Mutating a minibinder against a Streptomyces aldehyde-activating protein

The target was an aldehyde-activating protein from Streptomyces, or possibly one domain of it.

Target sequence: MVYQVQGAPDGPHLCSCRHETRISGGPAVLWLGFRKDGLTWTGPGGEPTWYATWPTLRRGFCPRCGTHLVSVADDSHMITVAGFSLDERSGTDPVGHSFRDEAAPWMTITLDDAPLAPQPASP

Starting binder sequence: MSIIEEFAEAIIEVIKAILESEELRRSYSKKDIIREANKVNKRLFELLKELGLDDEDLKLIVMHYLDFPSDKEVLVNFLEKFIEYRKKNR

Co-folded model of the target and the binder:
């Protein structure tokens, strides 16, 4: 285990955009939103190895095993966690699938159809 | 108003349209972003061209903002940096 998170994930969702599938090597990434102040690095050496993708956005991975762990915007209080890097995934079922049109045509995903809570327009 | 501020306002309108639709919140695509953009601001693609950005950049900007919401001032600052980055990495 290289990190711990507090609280339930906010808005679990799959993303199949080409950018994400190229980085992960998989047909989608499950993203889980958490507050930055609710995540603690617990592994040897502390934080993951970081790399920048575009300004203000960093991605973290474990240099020992190659696991993609997180995506962080410098000017946000949120961090997104790659859901399959968690040991315990209760409450992480995706409620949405962005860029499904970029997904492999053989991939079929069942999502929970329960109505979503309204989200504030921010900005 | 500056061109970057005008563009930021258009981005916020696209984000609002996505967030107000449960269907789009569950599953949005590049086509959905382009469609909503055309509805909310008739000059948005002129602004993209003037800023040296394409519709893949628009997709990335919208995706970034949806994952990491912020106020308009933060968005303007992000856009300034992103546009500068794109000039260097053409």
């Amino acid at each position: 285990m290289v990190y711990q998170v507090q609280g339930a994930p906010d808005g679990p969702h799959l993303c199949s955009c080409r950018h994400e599938t190229r980085i992960s090597g998989g047909p989608a990434v499950l993203w889980l939103g958490f507050r930055k102040d609710g995540l603690t690095w617990t592994g040897p050496g502390g934080e993951p190895t970081w790399y920048a993708t575009w300004p203000t956005l960093r991605r973290g991975f474990c240099p020992r095993c190659g696991t993609h762990l997180v995506s962080v915007a410098d000017d946000s209080h949120m961090i997104t966690v790659a859901g399959f890097s968690l040991d315990e995934r209760s409450g992480t079922d995706p409620v949405g699938h962005s860029f499904r049109d970029e997904a492999a045509p053989w991939m079929t995903i069942t999502l929970d159809d329960a109505p979503l809570a309204p989200q504030p327009a921010s900005p | 108003m500056s061109i970057i501020e005008e563009f930021a306002e258009a981005i916020i309108e696209v984000i609002k349209a996505i967030l107000e639709s449960e269907e789009l919140r569950r599953s949005y695509s590049k086509k959905d972003i382009i469609r909503e953009a055309n509805k909310v601001n008739k000059r948005l693609f002129e602004l993209l061209k003037e800023l040296g950005l394409d519709d893949e950049d628009l997709k990335l900007i919208v995706m970034h903002y949806l994952d990491f919401p912020s106020d308009k001032e933060v968005l303007v600052n992000f856009l300034e940096k992103f546009i500068e980055y794109r000039k260097k990495n053409r």

All structures and effects on binding were computed, not measured.

In round 1, the binder was given R to N at position 25 and Y to S at position 28, and was predicted to bind far worse. Both lay in a binder loop, where R25 had rested on target L116 and Q119, and Y28 on target S98 and F99. The variant could not be placed reliably, perhaps because the shorter side chains covered too little surface. The starting design remained the template, the best design so far and the basis for the next mutations.

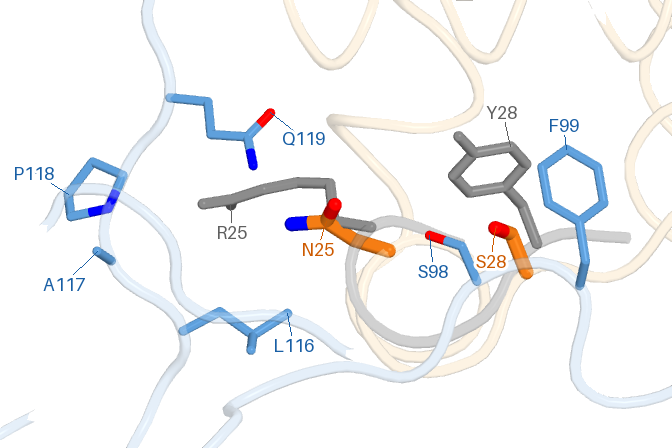
Y to S at position 28 and R to N at position 25, with old side chains gray, new ones orange, and target residues, including F99 and L116, blue. These views use one predicted model apiece and draw its polar contacts as dashes; the description keeps to bonds found in a majority of the models.

Round 2 combined R to I at position 26 with K to N at position 30, and estimated affinity fell below the template's. Binder R26 had hydrogen-bonded to the backbone of target V95 and D112 through A114, which an isoleucine side chain cannot do, while K30 had only grazed target F99. No dependable pose emerged, and the pair was dropped.

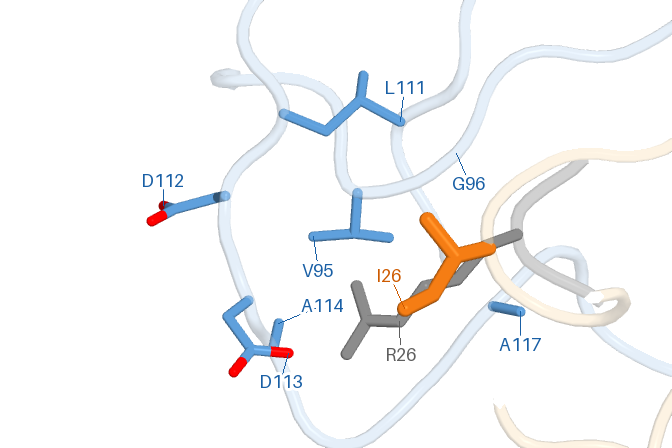
R to I at position 26, near target V95, D112 and D113.

For round 3, with L to V at position 19, R to N at position 26 and L to Y at position 60, binding was expected to fall. Binder Y60 added target H19 to its contact with W54, and N26 kept the backbone pairing with target H97. However, N26 lost arginine's bonds to the target's C-terminal tail, V19 lost a faint contact there, and binder E56 came near the like-charged target E102. The template was retained.

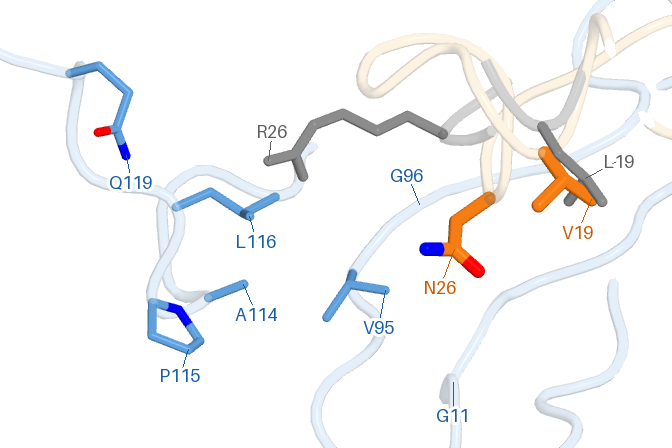
R to N at position 26 and L to V at position 19, near target V95 and L116.

Given I to V at position 15, Y to R at position 28 and Y to F at position 65 in round 4, the binder was predicted to bind worse. Its pose was uncertain, and it was set aside. Binder I15 and Y65 had made little or no contact, so suspicion fell on losing the Y28 ring against target F99, although that mutation was not isolated.

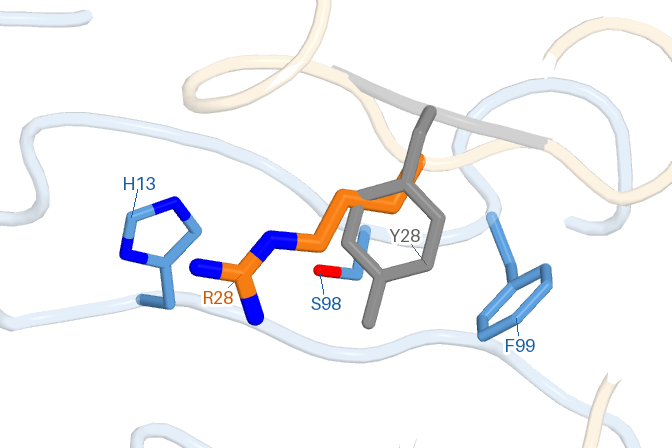
Y to R at position 28, beside target H13, S98 and F99.

Round 5 introduced E to L at position 22, F to I at position 78 and Y to S at position 85. Estimated affinity was far below the template's, with no reliable pose. Binder E22 had bonded to the backbone of target L116, while F78 and Y85, on the last helix, had both lain against target W54. Removing both rings plausibly left that tryptophan poorly covered. The variant was discarded.

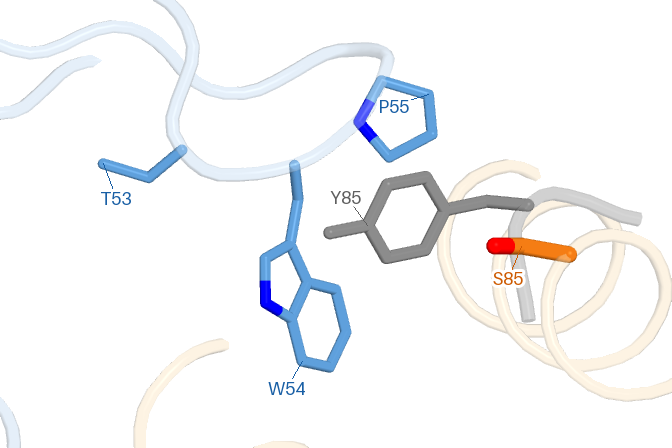
Y to S at position 85, beside target T53, W54 and P55.

With R to K at position 26 and L to E at position 60 in round 6, binding was expected to fall steeply. Lysine kept the charge but offered fewer hydrogen-bonding options than arginine, and glutamate put a charge where binder L60 had met target W54. Either could have caused the loss of a credible pose, and neither was kept.

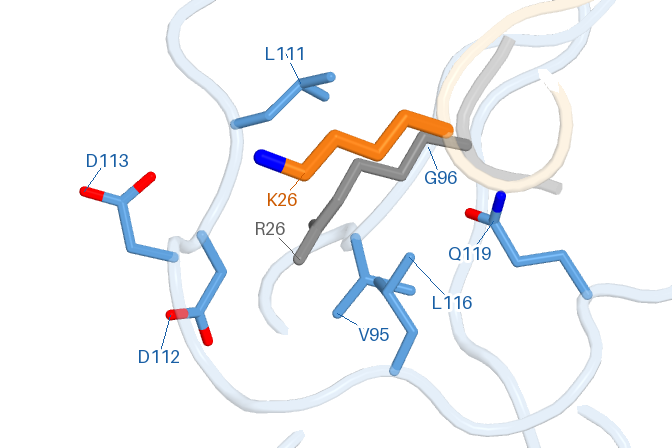
R to K at position 26, near target V95, D112 and D113.

In round 7, the binder received E to A at position 22 and D to N at position 71, and was predicted to bind about as before. Binder N71 still touched target P123, but A22 lost the hydrogen bond to target L116, and R26 released target D113 and L116. These tail contacts were apparently dispensable. The template stayed unchanged.

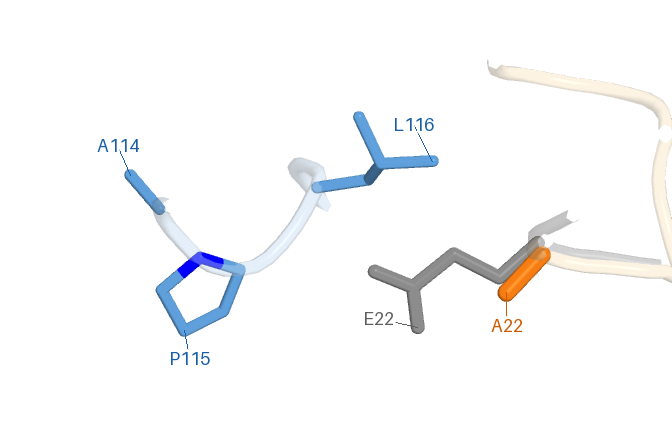
E to A at position 22, beside target A114, P115 and L116.

Round 8 brought R to Y at position 26, K to E at position 72 and V to S at position 74, and estimated affinity rose above the template's. Binder Y26 left the tail, settled against target G11, H13 and V95, and paired its backbone with target S98 as well as H97. Binder E72 made no lasting contact, S74 stayed on target D75, and P69 gained target S76 and M78. A firmer hold on the target's folded body may have outweighed the lost tail contacts. All three mutations entered the template.

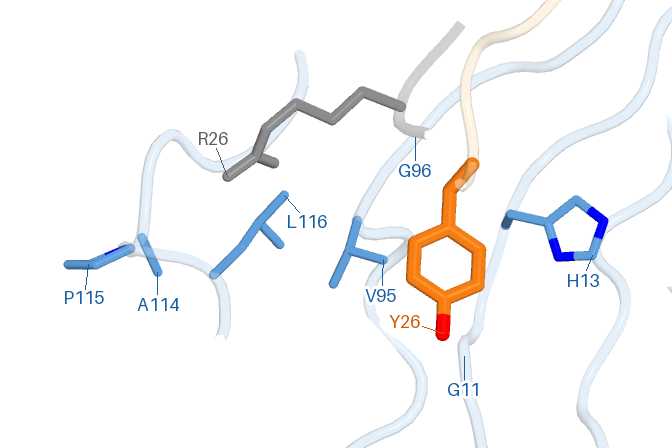
R to Y at position 26, among target G11, H13, V95 and L116.

For R to F at position 25 and Y to N at position 26, in round 9, binding was expected to fall. Neither residue at binder position 25 held the target. Binder N26 kept backbone bonds to target H97 and S98 but lost G11, and Y28 slipped off target S98. This suggested that the ring at position 26 helped seat the loop, and tyrosine was retained.

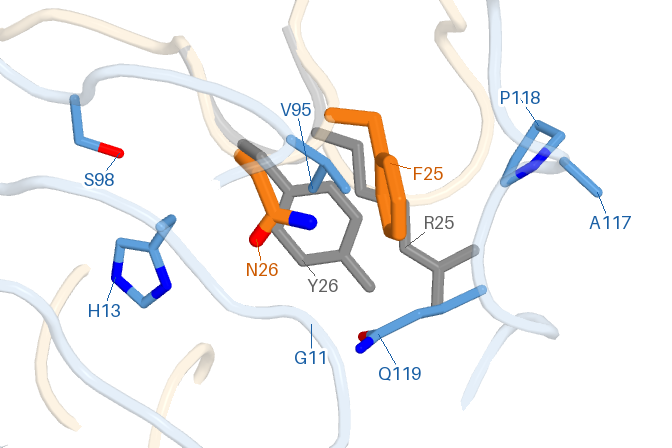
Y to N at position 26 and R to F at position 25, near target G11, H13 and V95.

Given L to Y at position 19 and I to W at position 33 in round 10, the binder was predicted to bind worse. Binder Y19 reached target P118, but W33 lost isoleucine's contact with target F99. The pose shifted, breaking the backbone pairing of binder Y26 with target H97 and S98. Tryptophan may have been too bulky here, and the pair was rejected.

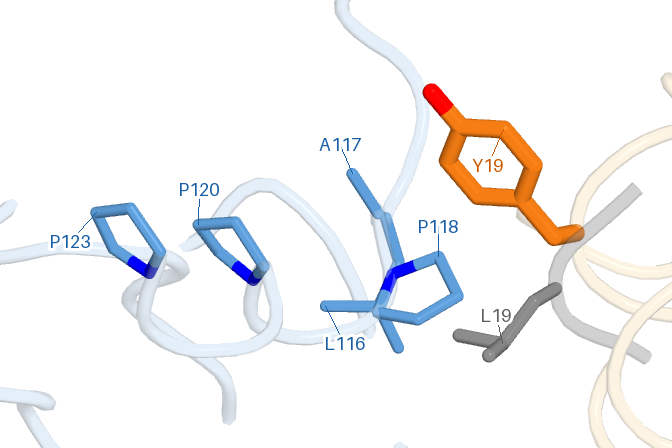
L to Y at position 19, near target L116, P118 and P120.

Round 11 paired K to P at position 16 with I to M at position 33, and estimated affinity was lower than the template's. Binder M33 also failed to hold target F99, and H64 lost its hydrogen bond to target W54. Position 16 made no steady contact either way, but proline could have disturbed the binder's first helix. Neither mutation was kept.

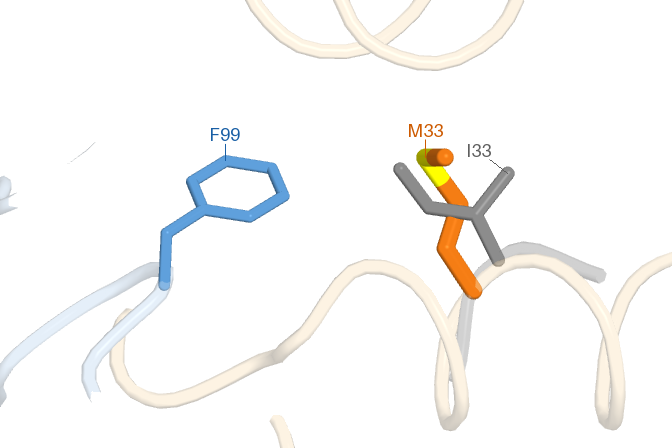
I to M at position 33, beside target F99.

For I to T at position 11 and F to H at position 68, in round 12, binding was expected to rise. Binder position 11 lay outside the interface. In the loop after the fourth helix, binder H68 touched fewer residues than phenylalanine had, but stayed against target L57, S71, V72 and A73 and added a hydrogen bond to S71. Binder D67 also bonded to target T80. A polar ring seemed to suit this partly polar patch, and both mutations were carried forward.

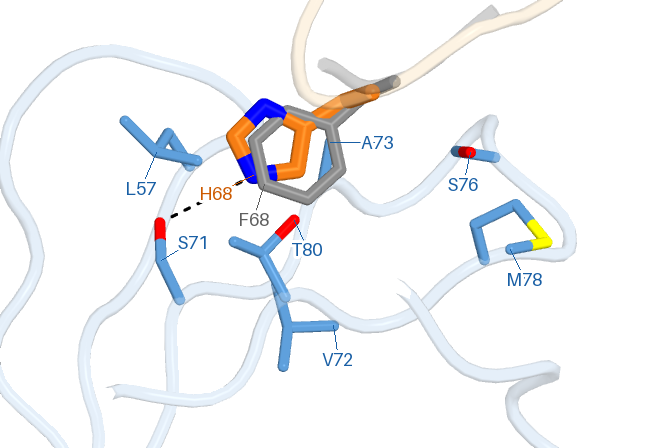
F to H at position 68, among target L57, S71, A73 and T80.

In round 13, the binder was given S to F at position 29 and F to M at position 78, and was predicted to bind far worse. Binder S29 had only brushed target F99 and D101, while F78 had lain on target W54. Crowding in the loop or loss of that ring could have been responsible, but no trustworthy pose was available to decide. The template stood.

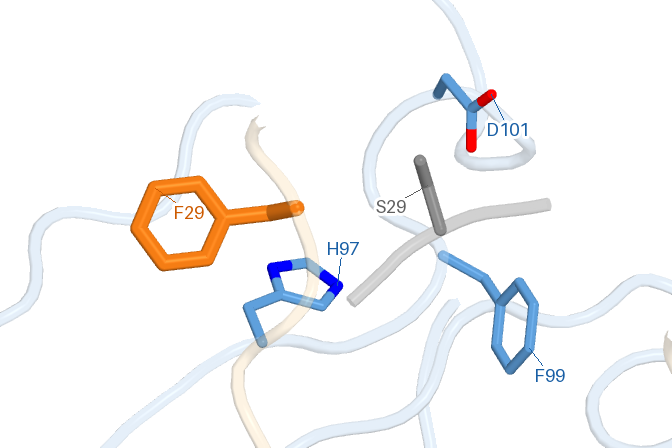
S to F at position 29, with the variant laid onto the earlier design's pose, near target H97, F99 and D101.

Round 14 combined H to Y at position 64 with S to V at position 70, and estimated affinity exceeded the template's. On the fourth helix, binder Y64 gave up histidine's hydrogen bond to target W54 but still lay against W54 and L57, and now touched and hydrogen-bonded to target H19 and R59. The longer, hydroxyl-tipped ring appeared to bridge nonpolar and polar surfaces. Binder V70 added target S76 to its contact with D75, and H68 gained a bond to target T80 while losing one to S71. Both mutations joined the template.

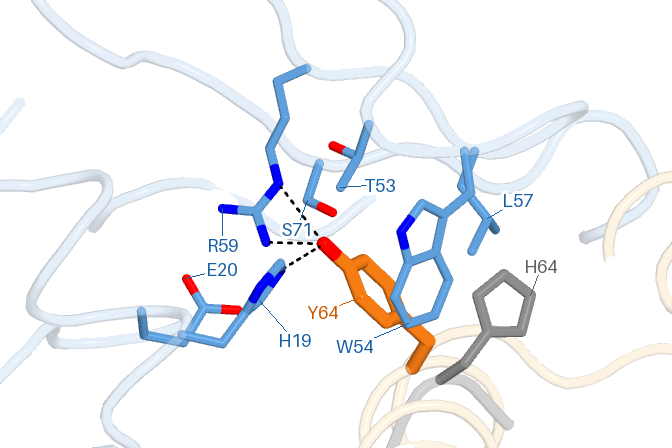
H to Y at position 64, among target H19, W54, L57 and R59.

With H to M at position 68, F to Y at position 78 and Y to Q at position 85 in round 15, binding was expected to fall. Binder M68 kept its packing but lost histidine's hydrogen bonds to target T80 and the S71 backbone. Binder Y78 added target P55, whereas Q85 lost target W54. The losses presumably outweighed the gain, and the variant was dropped.

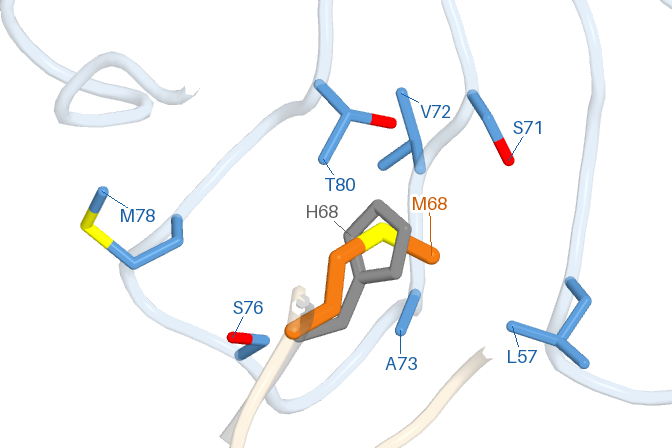
H to M at position 68, near target S71, V72, A73 and T80.

Given L to H at position 60 and Y to W at position 85 in round 16, the binder was predicted to bind worse. Binder W85 met target W54 and P55 just as tyrosine had, while H60 kept target W54 but lost H19. Nearby, binder M63 and Y64 lost packing against target E20 and R59, hinting that the fourth helix sat less snugly. The template was kept.

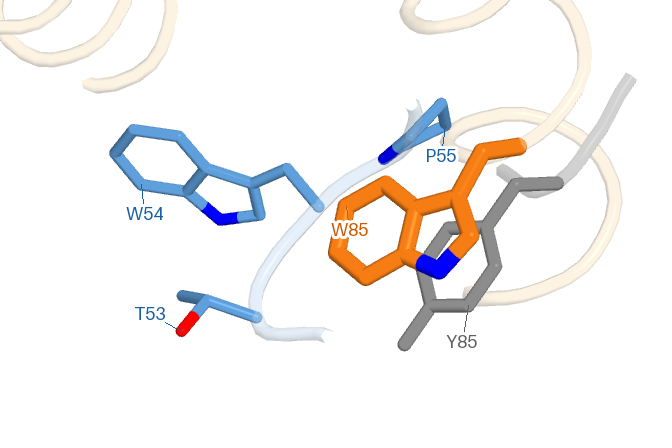
Y to W at position 85, beside target T53, W54 and P55.

The best design overall was the template from round 14, which carried the mutations of rounds 8, 12 and 14. It had a confidently modelled interface and was predicted to bind far better than the start.

Final binder sequence: MSIIEEFAEATIEVIKAILESEELRYSYSKKDIIREANKVNKRLFELLKELGLDDEDLKLIVMYYLDHPVDEESLVNFLEKFIEYRKKNR

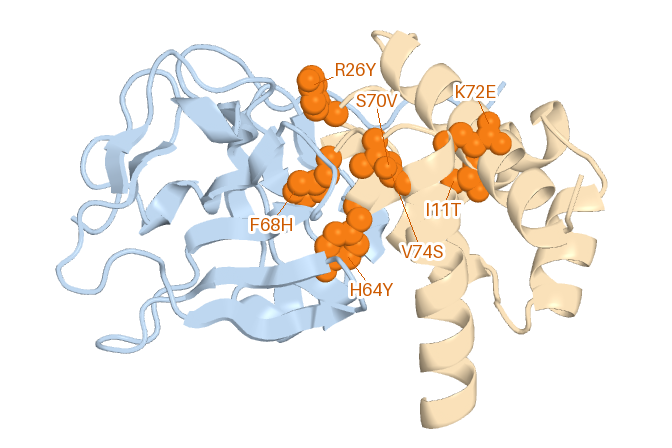
The final complex, with the target pale blue, the binder pale orange and the side chains that differ from the start as orange spheres.

The predictions favored a binder that held the target's folded body, with no need for its tail. At one site, binder Y26 and Y28 supplied rings and backbone pairing along target H97 to F99, while I33 and M63 added nonpolar contact with F99 and K59 formed a salt bridge with target E102. Around target W54, the favored set was leucine at binder position 60 and aromatic rings at 78, 82 and 85. Rings able to hydrogen-bond suited the mixed surfaces nearby, with binder Y64 reaching target H19 and R59, and H68 reaching target S71 and T80.

Because mutations always came in groups, these preferences remained inferences. With that caution, the predictions argued against removing the rings at binder positions 26, 28, 78 and 85, replacing I33 with a longer or bulkier residue, or putting a polar or charged side chain at position 60.